Q: The target is the phage tail tube protein GTA-gp10 from Roseicitreum antarcticum, possibly a single domain of it: MGGPNRETVVVTLSDGSALHLRFDINAVCDFEEVMTAGGFDATRELHRMETSVRPTVSAVRAMVYASAREKRPDLTLRHVGDLLRTDGEALVKAAREAMQRAAPDPAPEGEAAEKQTPPNP

The starting nanobody, numbered sequentially like the target, is: DVQLQASGGGSVQAGGSLRLSCVASQNVLGTFIVGWYRQVPGSQRERVALIVLGYRFYAGSVEGRFTISRDNAKNSIYLQMNNLKPEDSAVYYCRASSRQAYWGQGTQVTVSS

Predicted complex (target, then binder):
Amino acid sequence: MGGPNRETVVVTLSDGSALHLRFDINAVCDFEEVMTAGGFDATRELHRMETSVRPTVSAVRAMVYASAREKRPDLTLRHVGDLLRTDGEALVKAAREAMQRAAPDPAPEGEAAEKQTPPNP
Amino acid sequence: DVQLQASGGGSVQAGGSLRLSCVASQNVLGTFIVGWYRQVPGSQRERVALIVLGYRFYAGSVEGRFTISRDNAKNSIYLQMNNLKPEDSAVYYCRASSRQAYWGQGTQVTVSS
């Protein structure tokens, strides 16, 4: 029995349905592809998602699209855009949560993935 | 305009280890999406491991066996490959991207049973 796998965020949409978001290696690559096709710098947009109070709509749409594909490969960018009109605040929150859950677990809370663990005293 | 140089491939027995290195010509790897891909002849290039910001991601087939790392002071990323299996045999490529992608030359990894 491995440790808890809480990488998937479940968001309940206004129509009562659930959308499952997981930010994994495939989601990162799908996000990069969408952002690059739109003329954006994918790393900068990821940073804005992580740190900004108001991320760009394009980045939120790409993140939700990319993160939902494991369970909903049928959703298109247009479908996700429509969901943002009705459920945007919940989807922004869920997308940021999915990013947070993707962080490695080398330390308890709030620690960056590259932070070195101090030597064992 | 970013050049990437990959190295560290070779031949090993199953269960062995190898460490791949990739050096960038410019100090940009901290702001790029960086990682390793591999390709077996006749197949599409597949994602192995990526770093973006503080996040590290792995393909399921290598998780727990491979570790990606980055040393920004040396403009380098690495792939530590442990418990290697014959199915890990491939040409490994490093990639770095922001607005466009840059690829290193491949380095061959061959794992014999």
């Amino acid at each position: 029995m491995g440790g808890p796998n809480r990488e998937t965020v479940v968001v309940t949409l206004s129509d009562g349905s659930a959308l499952h978001l997981r930010f994994d290696i495939n989601a990162v690559c799908d996000f990069e592809e969408v952002m690059t096709a739109g003329g954006f710098d994918a790393t900068r947009e990821l940073h804005r998602m992580e740190t900004s109070v108001r991320p760009t709509v394009s980045a939120v749409r790409a993140m939700v699209y990319a993160s939902a594909r494991e369970k909903r490969p049928d959703l298109t960018l247009r479908h996700v855009g429509d969901l943002l009109r009705t459920d945007g605040e919940a989807l922004v929150k869920a997308a940021r949560e999915a990013m947070q859950r993707a962080a490695p677990d080398p330390a308890p809370e709030g620690e960056a993935a590259e932070k070195q663990t101090p030597p064992n005293p | 305009d970013v050049q990437l140089q990959a190295s560290g491939g070779g031949s090993v027995q199953a269960g062995g280890s190898l460490r791949l290195s990739c050096v960038a010509s410019q100090n940009v790897l901290g702001t790029f999406i960086v990682g390793w891909y591999r390709q077996v002849p006749g197949s599409q290039r597949e994602r192995v491991a990526l770093i973006v910001l503080g996040y590290r991601f792995y393909a399921g087939s290598v998780e727990g066996r491979f570790t990606i790392s980055r040393d920004n002071a040396k403009n380098s990323i690495y792939l530590q490959m442990n418990n290697l299996k014959p199915e890990d045999s491939a040409v490994y490529y490093c990639r770095a991207s922001s607005r466009q992608a840059y690829w290193g030359q491949g380095t061959q990894v061959t794992v014999s049973s």

A: All structures and changes in binding here come from prediction, not measurement.

Q: The first mutant has L to M at position 50, S to T at 97 and R to K at 99. The binder's L50 rests against target I25, S97 hydrogen-bonds to target E32, and R99 lies near the like-charged target R44. Better binder, worse or equivalent?

A: Much worse, as predicted. No reliable pose emerges, so these conservative mutations cannot be judged separately. The start remains the working design.

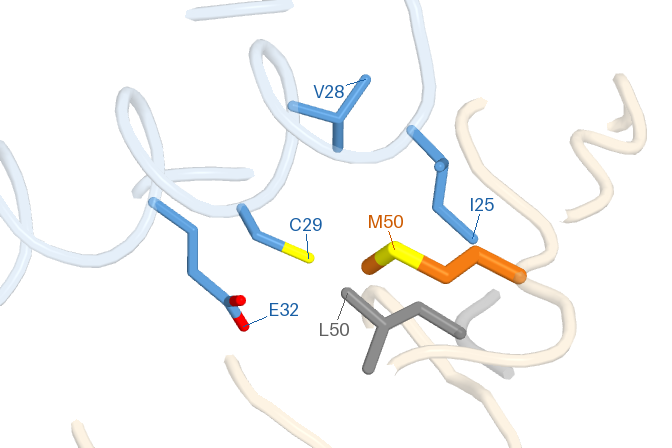
L50M beside target I25, V28, C29 and E32, with the old side chain gray, the new orange and target residues blue. Only one of the repeated predictions is pictured each time, with dashes for its possible hydrogen bonds; a bond that most other predictions lack is treated as absent in the text.

Q: Next come G to F at 54 in CDR2 and S to N at 98 in CDR3. G54 grazes target P104, and S98 grazes target T36, D41 and A42. Do they qualify as an improvement?

A: They qualify; predicted binding goes up, and both are kept. The pose shifts, F54 meets target E50 and A103, and N98 only brushes D41. Binder V52 also gains target T43, and Y55 gains L46. The added packing may help, though neither mutation is isolated.

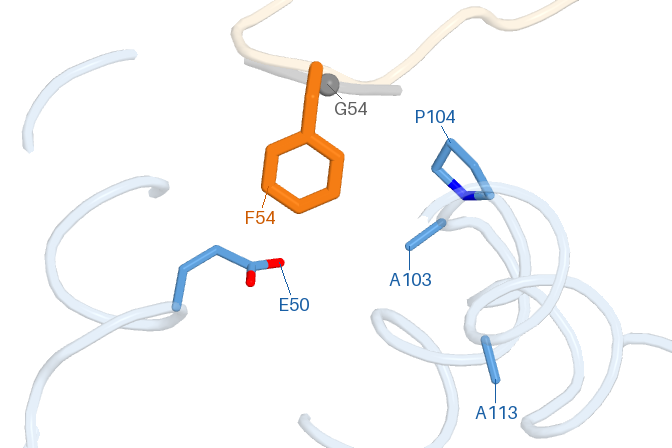
G54F with target E50, A103, P104 and A113.

Q: Consider V to L at 52, L to V at 53 and Y to G at 55. These CDR2 residues together cover target F23, T43, L46, H47, A102 and A103, and Y55 hydrogen-bonds to target E50. Is binding enhanced?

A: No, it is predicted to be greatly diminished, with no dependable pose. Losing the tyrosine's broad contact is a plausible cause, but its neighbours change too.

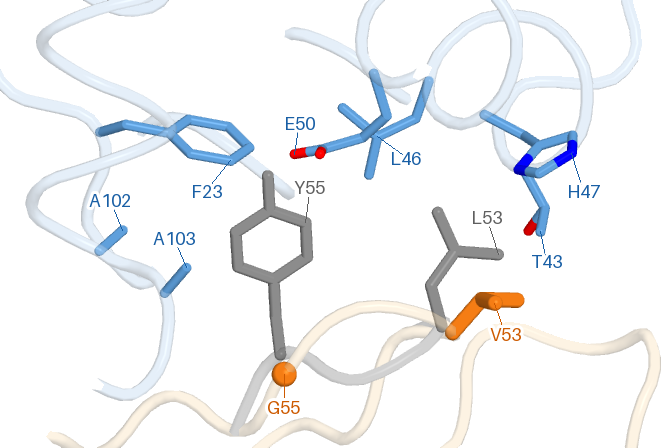
Y55G and L53V laid onto the working design's pose, with target F23, T43, L46, H47, E50, A102 and A103.

Q: Binder R99 now hydrogen-bonds to the backbone of target G39. Might R to L at 99 bind more poorly?

A: No; it should bind better in the model, and L99 joins the working design. The pose shifts, and leucine lightly touches target T36, G39, F40 and D41. Shedding a positive charge near target R44 may outweigh the lost bond.

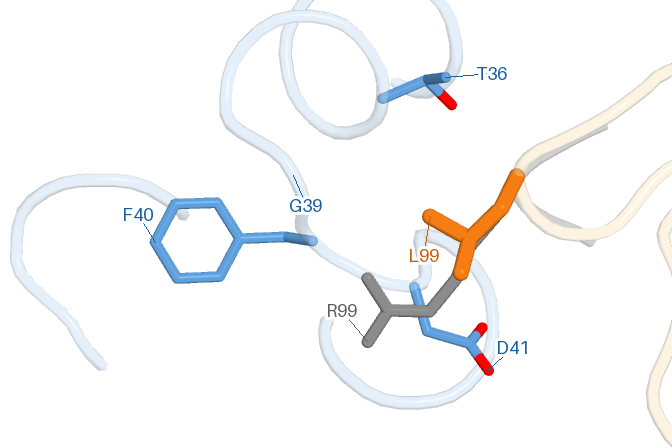
R99L, with the old binder laid onto the new pose, beside target T36, G39, F40 and D41.

Q: Binder L53 lies against helical target residues T43, L46 and H47. Does L to M at 53 hurt?

A: No, predicted binding is essentially unchanged, so leucine stays. Methionine trades target T43 for E50, while binder F54 picks up target E50 and Y55 reaches target M99. One hydrophobic side chain seems to substitute for the other.

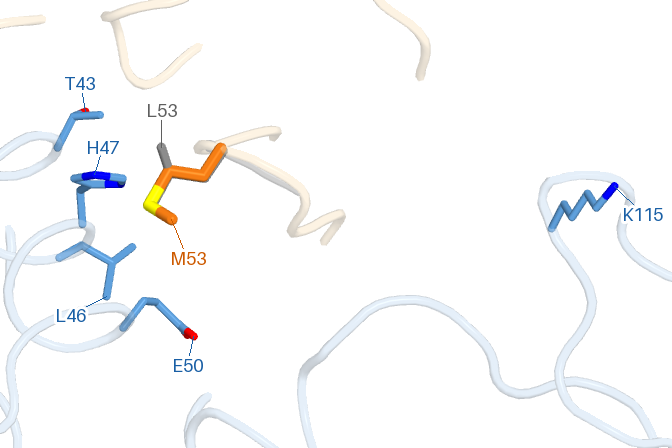
L53M with target T43, L46, H47, E50 and K115.

Q: Take T to E at 31, R to K at 56 and F to Y at 57. Binder T31 makes a backbone hydrogen bond with target T43, R56 has no steady partner, and F57 covers target F23, D24, I25, V28 and A102. Does recognition improve?

A: No, predicted recognition worsens sharply, with no credible pose. A hydroxyl may sit badly in F57's largely nonpolar patch, but the other mutations could be responsible.

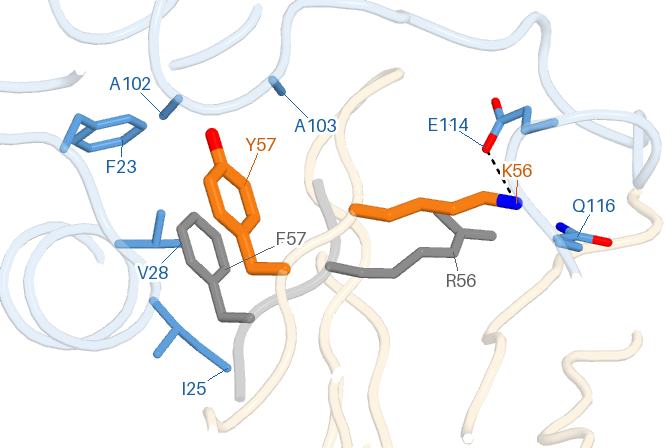
F57Y and R56K with target F23, I25, V28, A102, A103, E114 and Q116.

Q: How about N to V at 27, L to G at 50 and F to W at 54? Binder N27 makes no lasting contact, L50 meets target I25, and F54 now rests on target P104. Better, worse or equivalent?

A: Far worse in the prediction, and the binder cannot be placed with confidence. Glycine may leave a hollow beside target I25, or tryptophan may be too bulky.

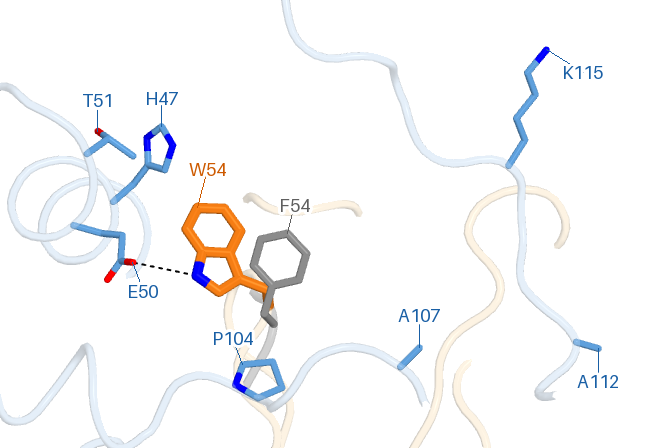
F54W with target H47, E50, T51, P104, A107, A112 and K115.

Q: Binder N27, in CDR1, has no regular partner. Would N to Y at 27 earn a place by improving binding?

A: It wouldn't; predicted binding is flat. Binder F54 gains target E50, but the tyrosine finds no steady contact, suggesting position 27 lies outside the interface.

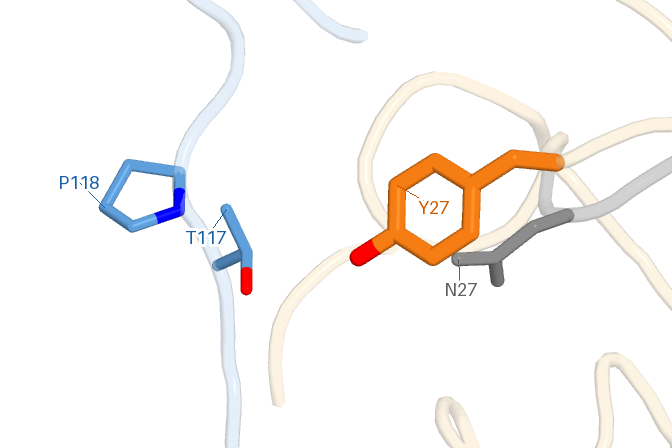
N27Y with target T117 and P118.

Q: Binder N98 just brushes target D41. Is binding enhanced by N to L at 98?

A: No, it drops steeply in the model, and no trustworthy pose remains. So light a contact doesn't explain this. Perhaps the loop's shape, or the nearby aspartate, favors a small polar residue like serine or asparagine.

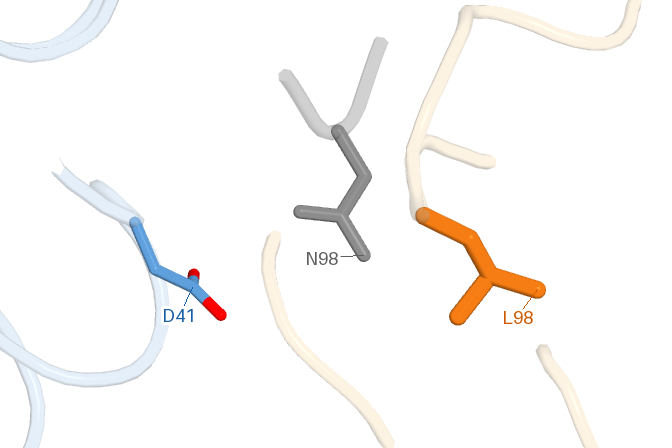
N98L with target D41.

Q: Binder F54 touches target P104, and F57 spans target F23, D24, I25, V28 and A102. Might F to V at 54 with F to I at 57 bind more poorly?

A: Yes, poorer binding is expected. V54 keeps target P104, but I57 loses V28 and A102. Although binder L50 gains target V28 and Y55 gains M99, the smaller side chain at 57 probably covers its patch less well; the valine may matter too.

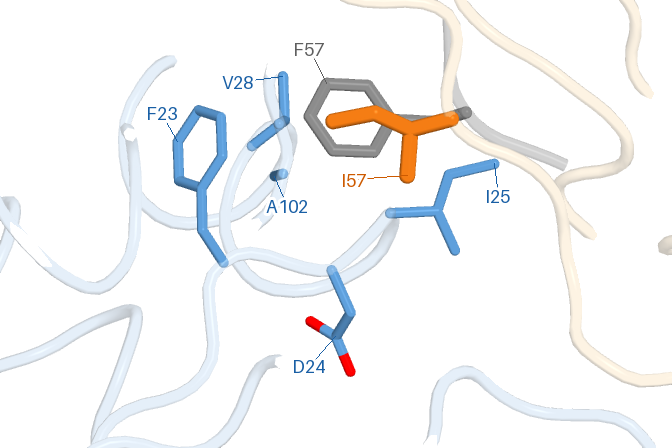
F57I with target F23, D24, I25, V28 and A102.

Q: Now F to Y at 32, L to I at 50 and F to Q at 54. Binder F32 skims target T43, L50 contacts target I25, and F54 contacts target P104. Does this hurt?

A: No, it is predicted to help, and all three carry forward. Y32 still skims target T43, I50 reaches both I25 and V28, and Q54 keeps P104 while hydrogen-bonding to target E50. The extra packing and the bond are both plausible contributors.

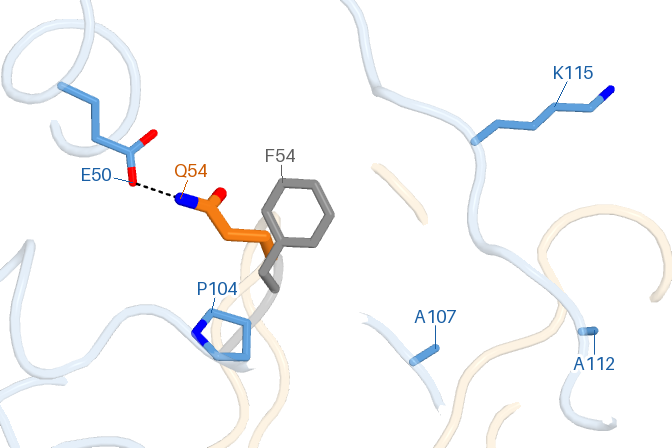
F54Q with target E50, P104, A107, A112 and K115.

Q: Consider L to N at 53, Q to G at 54 and S to Y at 97. Binder L53 covers target T43, L46 and H47, Q54 bonds to target E50 and touches P104, and S97 bonds to target E32. Does recognition improve?

A: No, predicted recognition is much worse, with no convincing pose. The mutant likely sacrifices hydrophobic packing and two hydrogen bonds at once.

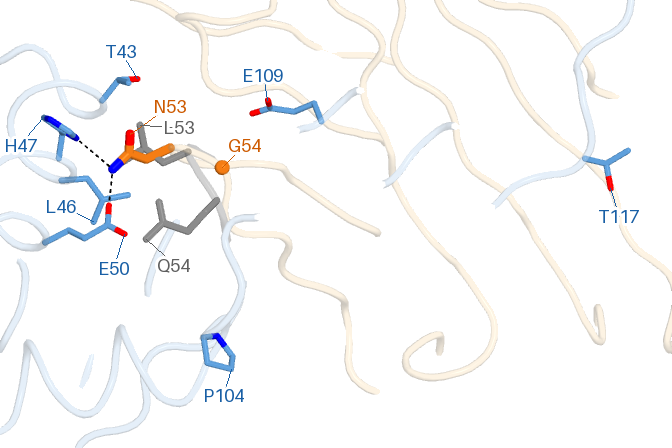
L53N and Q54G with target T43, L46, H47, E50, P104, E109 and T117.

Q: Binder I50 sits against target I25 and V28. How does I to N at 50 compare?

A: It is a worse binder by prediction. Asparagine only grazes target I25, V28 and C29, and a polar amide is probably a poor match for this hydrophobic helix face.

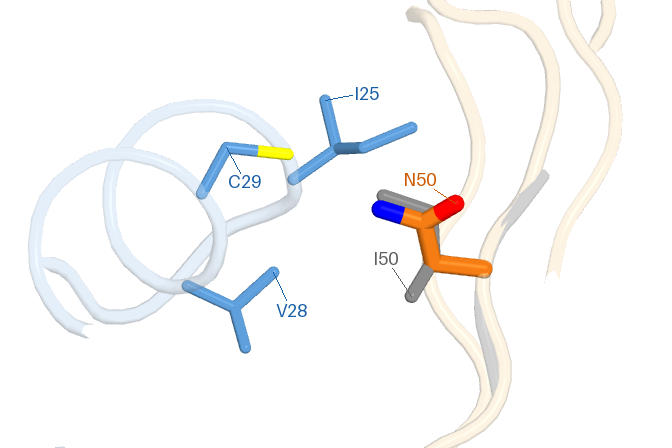
I50N with target I25, V28 and C29.

Q: Binder I33 leans on target E32, and V52 on target T43 and L46. Does I to V at 33 with V to I at 52 count as an improvement?

A: It doesn't; computed binding is about level, so neither is kept. Both retain their partners, and binder L99 gains target G39. These similar branched side chains seem tolerated, at least together.

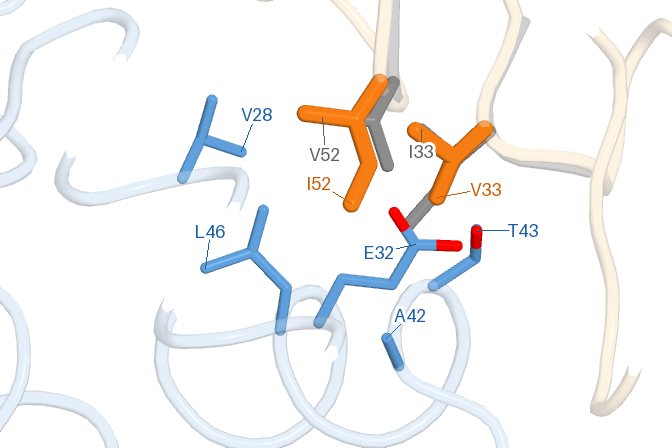
V52I and I33V with target V28, E32, A42, T43 and L46.

Q: Binder R95, in CDR3, forms a salt bridge with target E32. Is binding enhanced by R to N at 95?

A: No, predicted binding is diminished. Asparagine holds no steady contact, presumably lacking both the reach and the charge to pair with the glutamate.

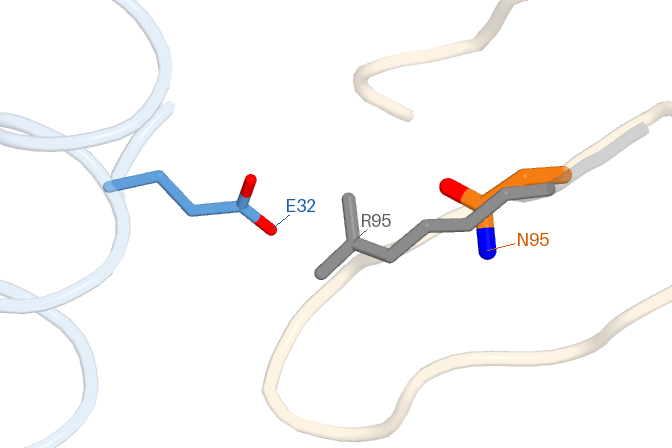
R95N with target E32.

Q: Binder V52 contacts target T43 and L46, while Q54 bonds to target E50 and touches P104. Might V to F at 52 with Q to G at 54 bind more poorly?

A: Yes, much poorer binding is expected. F52 adds target V28, F31 and A42, and binder R56 and T67 reach target P108, with R56 also pairing with E111. But G54 loses the hydrogen bond, binder Y55 loses target F23, and L99 loses F40. The large ring may wedge the interface out of position, though the glycine could contribute.

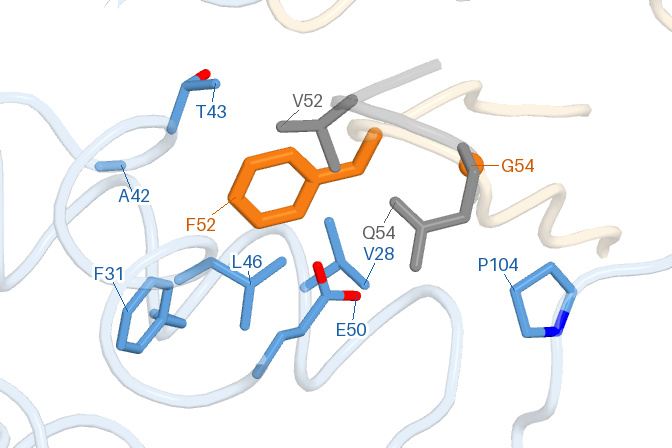
V52F and Q54G with target V28, F31, A42, T43, L46, E50 and P104.

Q: Binder I50 lies on target I25 and V28. Does I to M at 50 hurt?

A: Yes, it hurts predicted binding. Methionine keeps target I25 but exchanges V28 for C29. Hydrophobicity alone seems insufficient here; isoleucine's compact branching probably fits better.

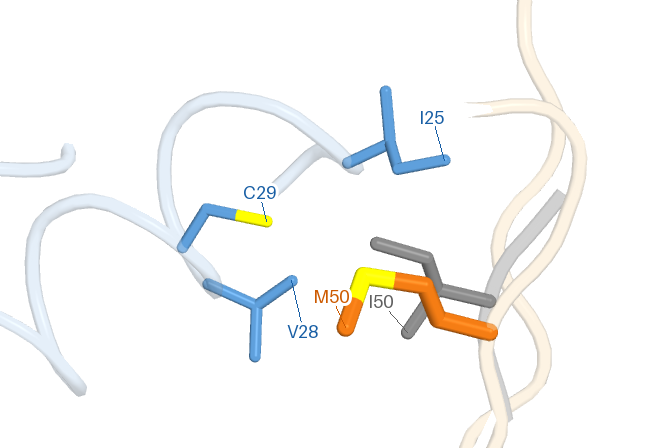
I50M with target I25, V28 and C29.

Q: Which design comes out best overall?

A: The working design with Y32, I50, Q54, N98 and L99. It is predicted to bind far better than the start, with a confidently modelled interface: DVQLQASGGGSVQAGGSLRLSCVASQNVLGTYIVGWYRQVPGSQRERVAIIVLQYRFYAGSVEGRFTISRDNAKNSIYLQMNNLKPEDSAVYYCRASNLQAYWGQGTQVTVSS

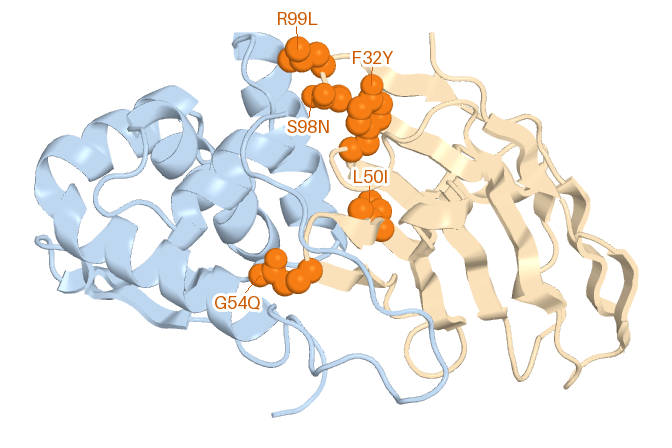
The final complex, with the target pale blue, the binder pale orange and side chains that differ from the start as orange spheres.

Q: What does this target want from a binder?

A: The predictions favor a largely hydrophobic CDR2: isoleucine at 50 and phenylalanine at 57 against target I25 and V28, valine or isoleucine at 52, and leucine or methionine at 53 over target L46. Binder Y55 spans target F23, L46, A102 and A103 and, like Q54, hydrogen-bonds to target E50.

Around that core, binder R95 and S97 engage target E32, with the arginine's value shown on its own. Leucine is preferred to arginine at 99, beside target F40. The model also has binder T31 bonding to target T43, framework R47 to target N26, and R56 to target E114, though none is tested alone.

The predictions argue against asparagine or methionine at 50, leucine at 98 and losing the arginine at 95. Less certainly, since other mutations accompany them, they disfavor a large ring at 52, glycine at 55 and replacing F57.